The target is thioredoxin from a Thermoprotei archaeon: MKLLESHSDLRMFIKNNEIALIAFLDMNKANDRYFHDVLTVLERRAGYMISFAFVDIGKDSDSQALLPQGRVTPLVRLYVRGVKTFEQEGCFGEFLSDLAALKQGIKDVLKSRGYKTLF

The starting minibinder is: MTEEELNKEYKEFKKKYPDEDAAKIWATFETKEAAAEFVRKMLKLFRNLPDYEKLKEKYEKLLEEPPPYKVGLFFPFRKDSKIPNISKEEVENI

Folding the sequences together gives this model.
């Protein structure tokens, strides 16, 4: 999963990918490392159509500034043609339940926009 | 559940189980209809929980009103549970 390190990286990633998933994570926290693993499994299945990237807000102060104000990690945003269509804040902390919630939310949004989802 | 109702459920859970974490998510959609459908589908996936009928009643009552764009799901999963709350097959079928 690609690491983004600046507002420019975020903007270009959203612009250059038809379907982009961006996760904001603090990799110093066990819960966020766990959620990174959940997203890695999803990427193996959905990576044929969704471009995955993350911001590690625990890396440095410049990266921490990339987290939207007032939000907590884990935070997931889905962009379709530059438009934020889905957002999830938090996680259940149980692998199959977290995978189910992400699949359900993302697949419903993509199907409503006319995409065929095979993941 | 609305944010207010989810916070109430979380507070009551912490009161009963002060040393347990309760896991919750907030999911935000472009339309109220998408948010409502997400809640219905997630309820269906967790139909095997012992208190499912009470959980279903609470969420279905909330969906009889104009639903919000942002919905919260509170499932008090224990992190060390050896019994999964959803099967691998159910996740694959989503």
């Amino acid at each position: 999963m690609k690491l983004l390190e600046s507002h420019s990286d975020l903007r270009m990633f959203i612009k250059n990918n038809e379907i982009a998933l961006i996760a904001f994570l603090d990799m110093n926290k066990a819960n966020d490392r766990y959620f990174h693993d959940v997203l890695t499994v999803l990427e193996r299945r959905a990576g044929y159509m969704i471009s995955f990237a993350f911001v590690d807000i625990g890396k440095d102060s410049d990266s921490q500034a990339l987290l939207p104000q007032g939000r907590v990690t884990p935070l997931v945003r889905l962009y379709v043609r530059g438009v934020k269509t889905f957002e999830q804040e938090g996680c259940f902390g149980e692998f199959l339940s977290d995978l189910a919630a992400l699949k359900q939310g993302i697949k419903d949004v993509l199907k409503s926009r006319g995409y065929k989802t095979l993941f | 559940m609305t944010e207010e109702e989810l916070n109430k459920e979380y507070k009551e859970f912490k009161k009963k189980y002060p040393d347990e974490d309760a896991a919750k998510i907030w999911a935000t959609f472009e339309t109220k209809e998408a948010a409502a459908e997400f809640v219905r589908k997630m309820l269906k996936l967790f139909r095997n929980l012992p208190d499912y009928e009470k959980l279903k009643e609470k969420y279905e009552k909330l969906l009889e009103e104009p639903p919000p764009y942002k919905v919260g799901l509170f499932f008090p999963f224990r992190k060390d549970s050896k019994i999964p709350n959803i099967s691998k097959e159910e996740v694959e079928n989503i």

All structures and outcomes here are unverified predictions from a model, not measurements.

Binder Val91, in helix 4, rests against target Leu96, Leu99 and Ala100, and its backbone hydrogen-bonds to Lys103. Could V91L cost the binder some of its modelled grip?

Result: Yes, the predicted grip loosens. Leucine keeps the hydrogen bond but trades contact with target Leu96 for Lys103. The shorter valine may fit this hydrophobic patch better.

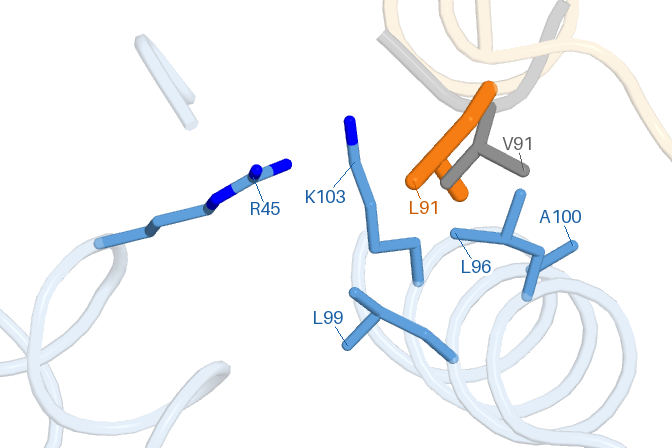
V91L near target Leu96, Leu99, Ala100 and Lys103, with the old side chain gray, the new one orange and target residues blue. Each close-up shows one of several predicted models, with close polar atoms joined by dashes; only those that persist from model to model count as bonds in the text.

Ile94, the binder's last residue, lies against target Ala100, Lys103 and Gln104. Would the replacement I94Q be worth keeping?

Result: No, predicted binding declines. Glutamine hydrogen-bonds to target Gln104 and the Ala100 backbone but stops packing against Lys103 and Gln104. Polar bonds apparently fail to make up for the nonpolar contact.

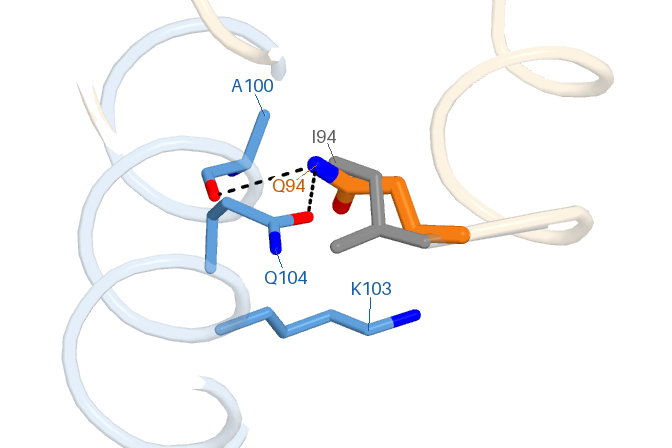
I94Q beside target Ala100, Lys103 and Gln104.

Binder Glu30, in a loop, touches target Thr85 and forms a salt bridge with Arg113. Would passing over E30K mean missing a better binder?

Result: No, computed binding falls sharply. Lysine only grazes target Lys84 and Thr85, and the salt bridge is gone. A positive charge probably suits this basic neighbourhood poorly.

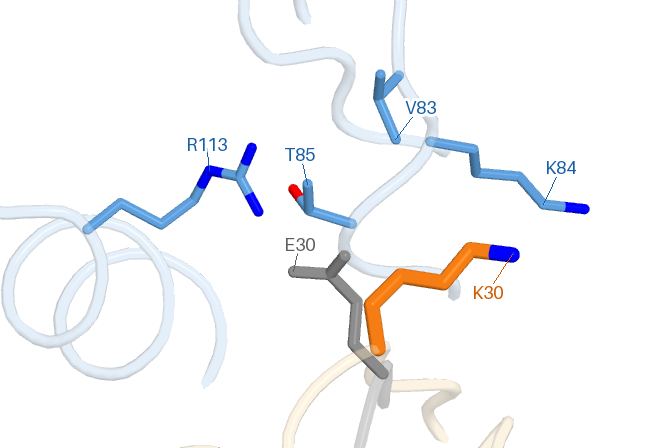
E30K with target Lys84, Thr85 and Arg113.

Binder Ala27, in strand 1, just brushes target Phe86, Glu87 and Gln88. Does A27T improve predicted affinity?

Result: No, predicted affinity drops. Threonine does pack against target Phe86, but its extra bulk may crowd the spot where binder and target strands pair.

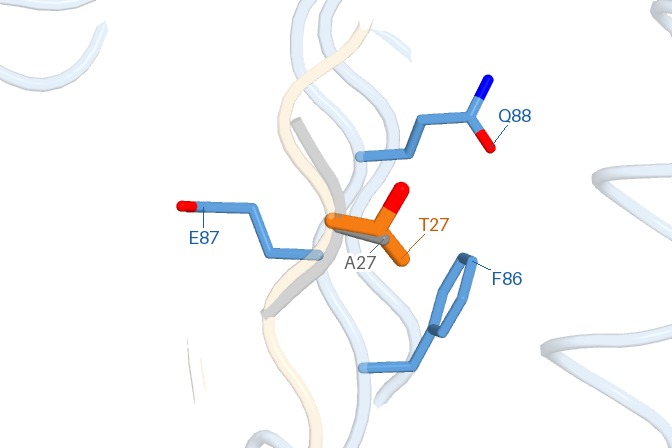
A27T next to target Phe86, Glu87 and Gln88.

Binder Phe75, in strand 2, leans on target Phe92. What does F75L do to complex formation?

Result: The complex is predicted to be strongly disfavoured. Leucine still reaches target Phe92, so the contacts alone don't explain the size of the loss. A broad aromatic ring may be the better partner.

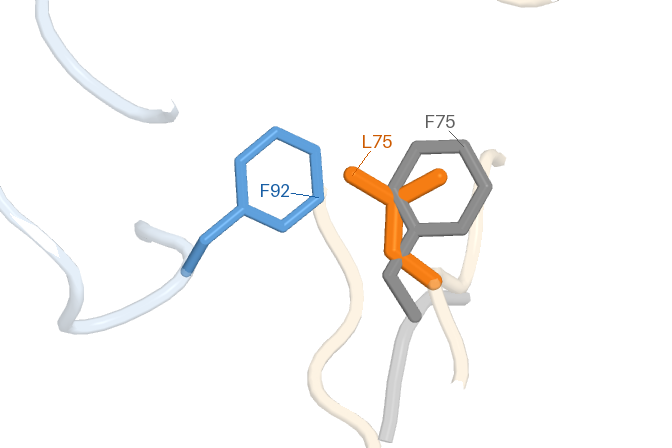
F75L against target Phe92.

Back at binder Glu30, with its salt bridge to target Arg113, does the E30H variant retain less modelled affinity than the parent sequence?

Result: Yes, it is predicted to retain much less. Histidine keeps the contact with target Thr85, but the salt bridge disappears and the binder shifts. Like lysine, it lacks the negative charge this position seems to need.

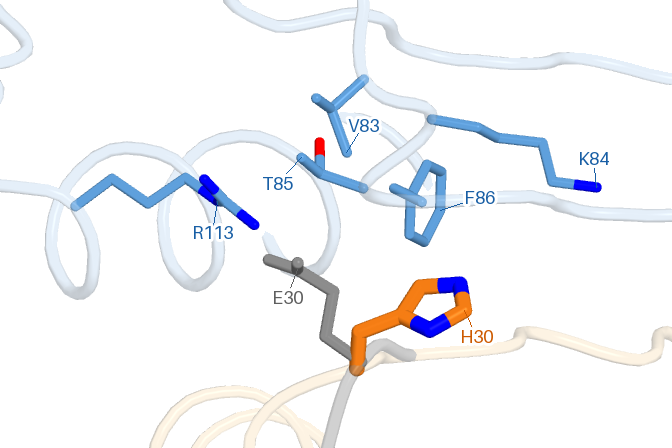
E30H with target Lys84, Thr85 and Arg113.

Binder Ala27 makes only glancing contact with target Phe86, Glu87 and Gln88. Could A27R weaken the modelled hold?

Result: Yes, the predicted hold is far weaker. Arginine touches target Phe86 and hydrogen-bonds to Gln88, Gln104 and the Ala101 backbone. However, the binder moves, and its Phe29 loses target Phe86, Gly105 and Val109. Making room for a long side chain probably costs more than the new bonds repay.

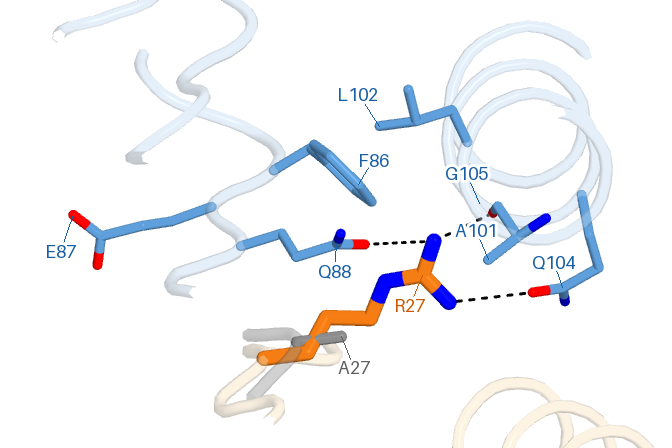
A27R among target Phe86, Gln88, Ala101 and Gln104.

Binder Phe29, in the loop after strand 1, nestles against target Phe86, Gly105 and Val109. If F29V were adopted, would it be worth keeping?

Result: No, predicted binding declines steeply, and the model cannot place the binder with confidence. Valine is probably too short to span the target's strand and helix as the ring does.

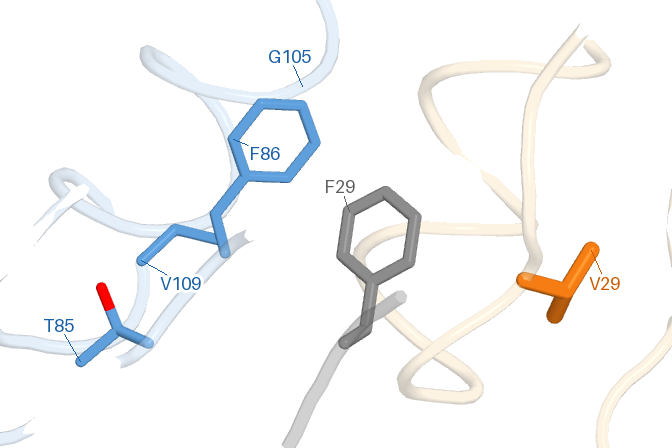
F29V laid onto the parent's pose, with target Phe86, Gly105 and Val109.

F29Y changes that same binder ring, seated on target Phe86, Gly105 and Val109. Would dropping it mean missing a better binder?

Result: No, computed binding declines. Tyrosine keeps all these contacts and fares better than valine did. Ring size seems to matter, while the added hydroxyl may be unwelcome in a nonpolar site.

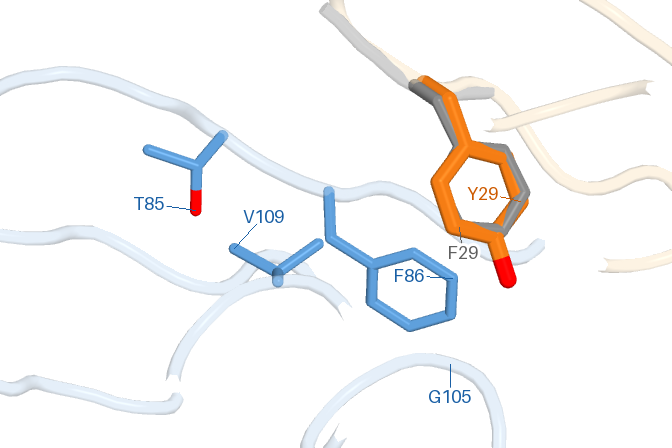
F29Y with target Phe86, Gly105 and Val109.

Binder Trp26, in strand 1, pairs backbone to backbone with target Glu89. Does W26M raise the expected affinity?

Result: No, expected affinity drops. The backbone bond survives, though binder Phe77 loses touch with target Phe92. The cause is unclear, but tryptophan may help support the binder's own shape.

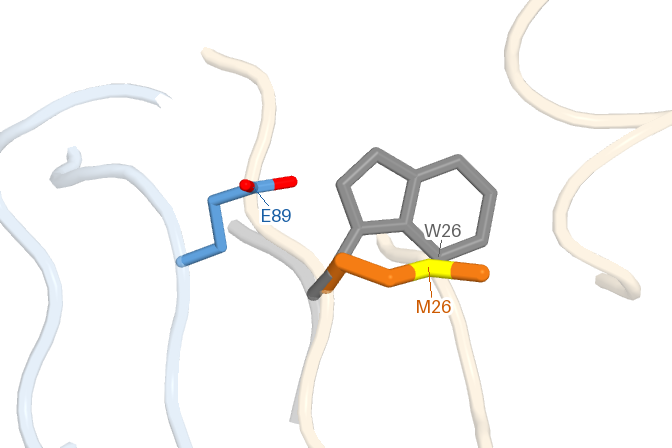
W26M opposite target Glu89.

Binder Ala27 sits lightly against target Phe86, Glu87 and Gln88. How does A27N affect complex formation?

Result: The complex is predicted to be heavily disfavoured, and no reliable binding position emerges. Threonine, arginine and asparagine are all larger and more polar than alanine, so this site appears to favour a small, nonpolar residue.

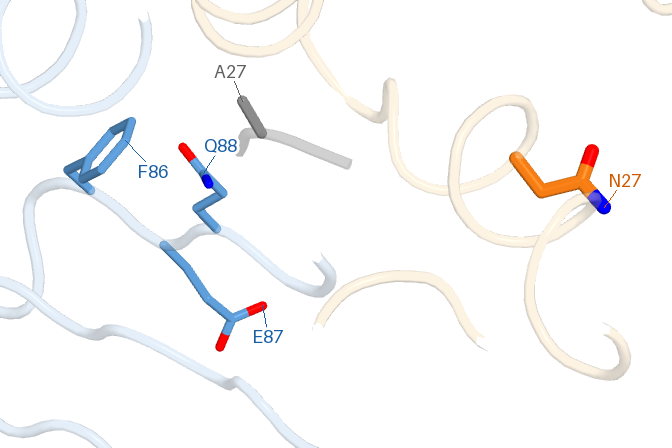
A27N laid onto the parent's pose, with target Phe86, Glu87 and Gln88.

Binder Thr28, in strand 1, shares a backbone hydrogen bond with target Glu87. Does the T28V variant retain less modelled affinity than the parent sequence?

Result: No, it is predicted to hold more, and it becomes the parent sequence. The binder shifts so that Val28 pairs with and packs against target Thr85, while its backbone also bonds to Arg113. Binder Trp26 releases target Glu89, binder Ala22 pairs with target Cys91, and binder Tyr10 meets target Val72 and Glu89.

The strands appear to have slid two residues along each other. Valine suits a strand and swaps threonine's hydroxyl for a methyl group, which may favour the new alignment.

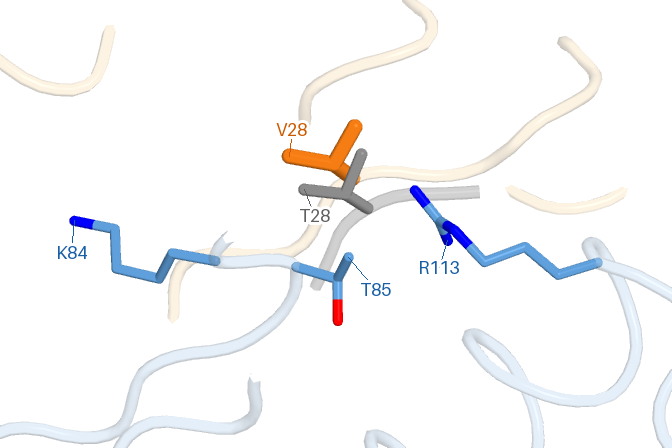
T28V with target Lys84, Thr85 and Arg113, the old binder laid onto the new pose.

In this new parent sequence, Lys41 of helix 2 touches target Gln104 and forms a salt bridge with Asp108. Could K41R cost some of the modelled grip?

Result: No, the predicted grip tightens, and the parent sequence now carries both T28V and K41R. Arginine keeps the same partners, while binder Asp21 gains contact with target Phe92 and binder Phe38 loses target Gln104. The contacts don't settle the reason, but arginine's broad charged group may engage Asp108 better.

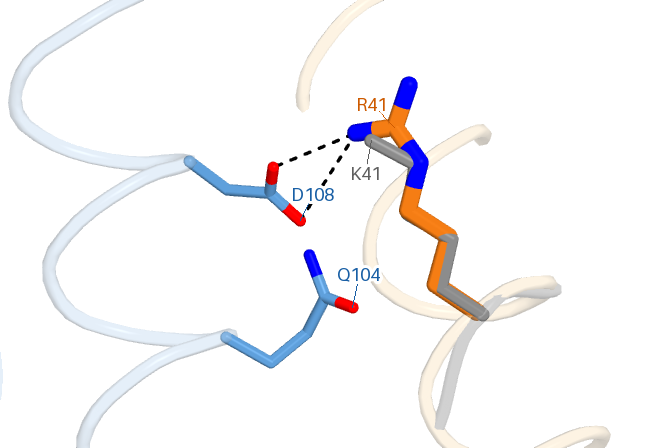
K41R facing target Gln104 and Asp108.

Binder Glu3, in helix 1, forms a salt bridge with target Lys84 but also sits near the negatively charged Glu87. Would E3K be worth adopting?

Result: Not especially. Predicted binding barely changes, so the parent sequence stays. Lysine gives up the bridge and lies near the target's positive Arg71 and Lys84. Charge seems to matter little here, perhaps because the site is exposed to water.

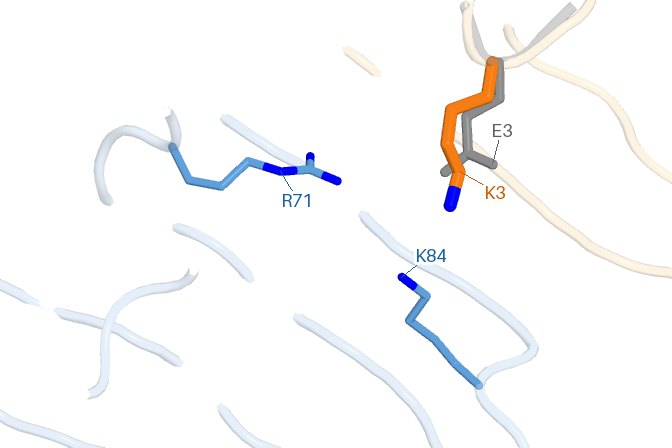
E3K near target Arg71 and Lys84.

Binder Ala23, in strand 1, tucks against target Gln88, Cys91 and Phe92. Would skipping A23G mean missing a better binder?

Result: No, computed binding declines. Glycine only skims target Glu89, Cys91 and Phe92. Removing the methyl group probably leaves a gap and makes the strand more flexible.

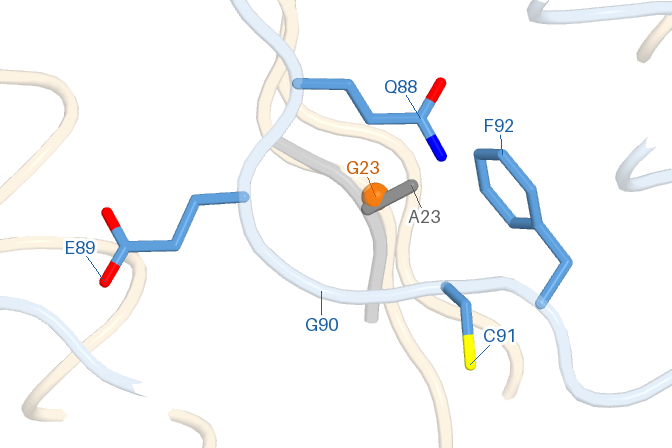
A23G beside target Gln88, Glu89, Cys91 and Phe92.

Binder Phe38, in helix 2, covers target Gly105 and Asp108. Does F38L improve predicted affinity?

Result: No, predicted affinity drops. Leucine touches target Gln104 and Asp108 but leaves Gly105, and binder Phe29 loses target Ser112. A large ring probably fills the hollow above a glycine better.

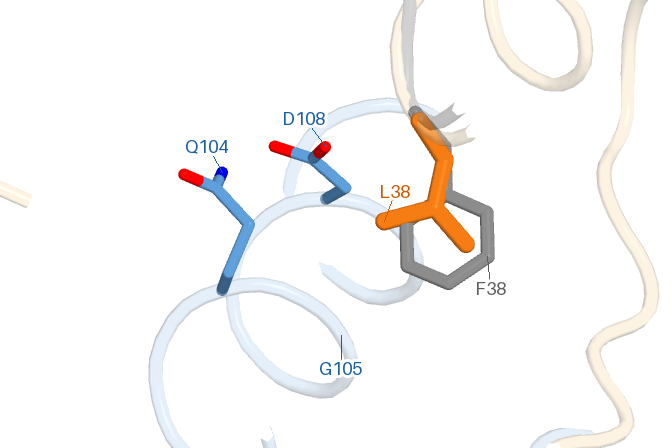
F38L over target Gln104, Gly105 and Asp108.

Binder Met42, also in helix 2, lies on target Ala101 and Gln104. What does M42E mean for complex formation?

Result: The complex is predicted to be strongly disfavoured. Glutamate hydrogen-bonds to the backbone of target Gly105 but gives up both packing contacts, and binder Glu30 loses its backbone bond to target Ser112. Partly burying a charge in place of methionine is probably costly.

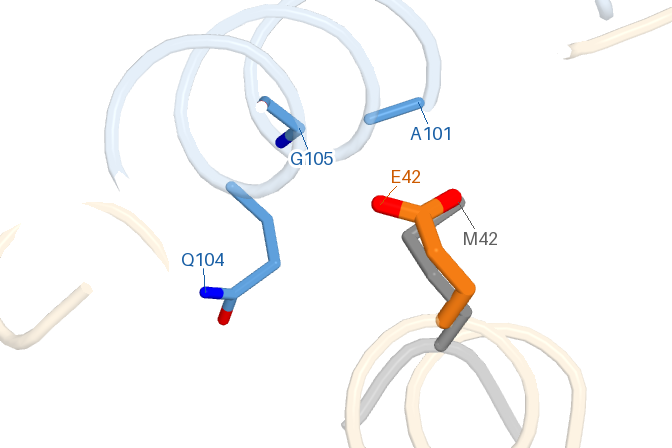
M42E with target Ala101, Gln104 and Gly105.

The best design overall carries T28V and K41R, and is predicted to bind better than the start, with a confidently modelled interface: MTEEELNKEYKEFKKKYPDEDAAKIWAVFETKEAAAEFVRRMLKLFRNLPDYEKLKEKYEKLLEEPPPYKVGLFFPFRKDSKIPNISKEEVENI

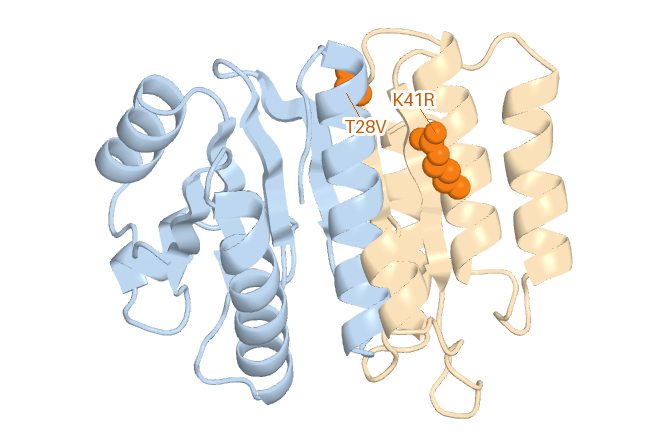
The final complex, with the target pale blue, the binder pale orange and the side chains that differ from the start as orange spheres.

For this target, the predictions favour a binder strand that pairs with the target's backbone from Thr85 to Cys91, with valine at binder position 28 and alanine at 23. They also favour nonpolar cover on either side. Binder Phe75 meets target Phe92, while binder Phe29, Phe38, Met42, Val91 and Ile94 line the target helix running from Leu96 to Arg113. Two charge pairs complete the interface: binder Glu30 with target Arg113, and binder Arg41 with target Asp108. The charge at binder position 3 appears to matter little.

The predictions argue against shrinking the binder's aromatic residues, putting polar groups at its positions 29, 42 or 94, enlarging its Ala27 or Val91, or removing the acid at its position 30. The tests at binder positions 26, 27, 29, 30, 75, 91 and 94 came before the strands shifted, so those lessons are less certain for the final arrangement. At positions 27, 42 and 94, new hydrogen bonds did not make up for lost packing in the models.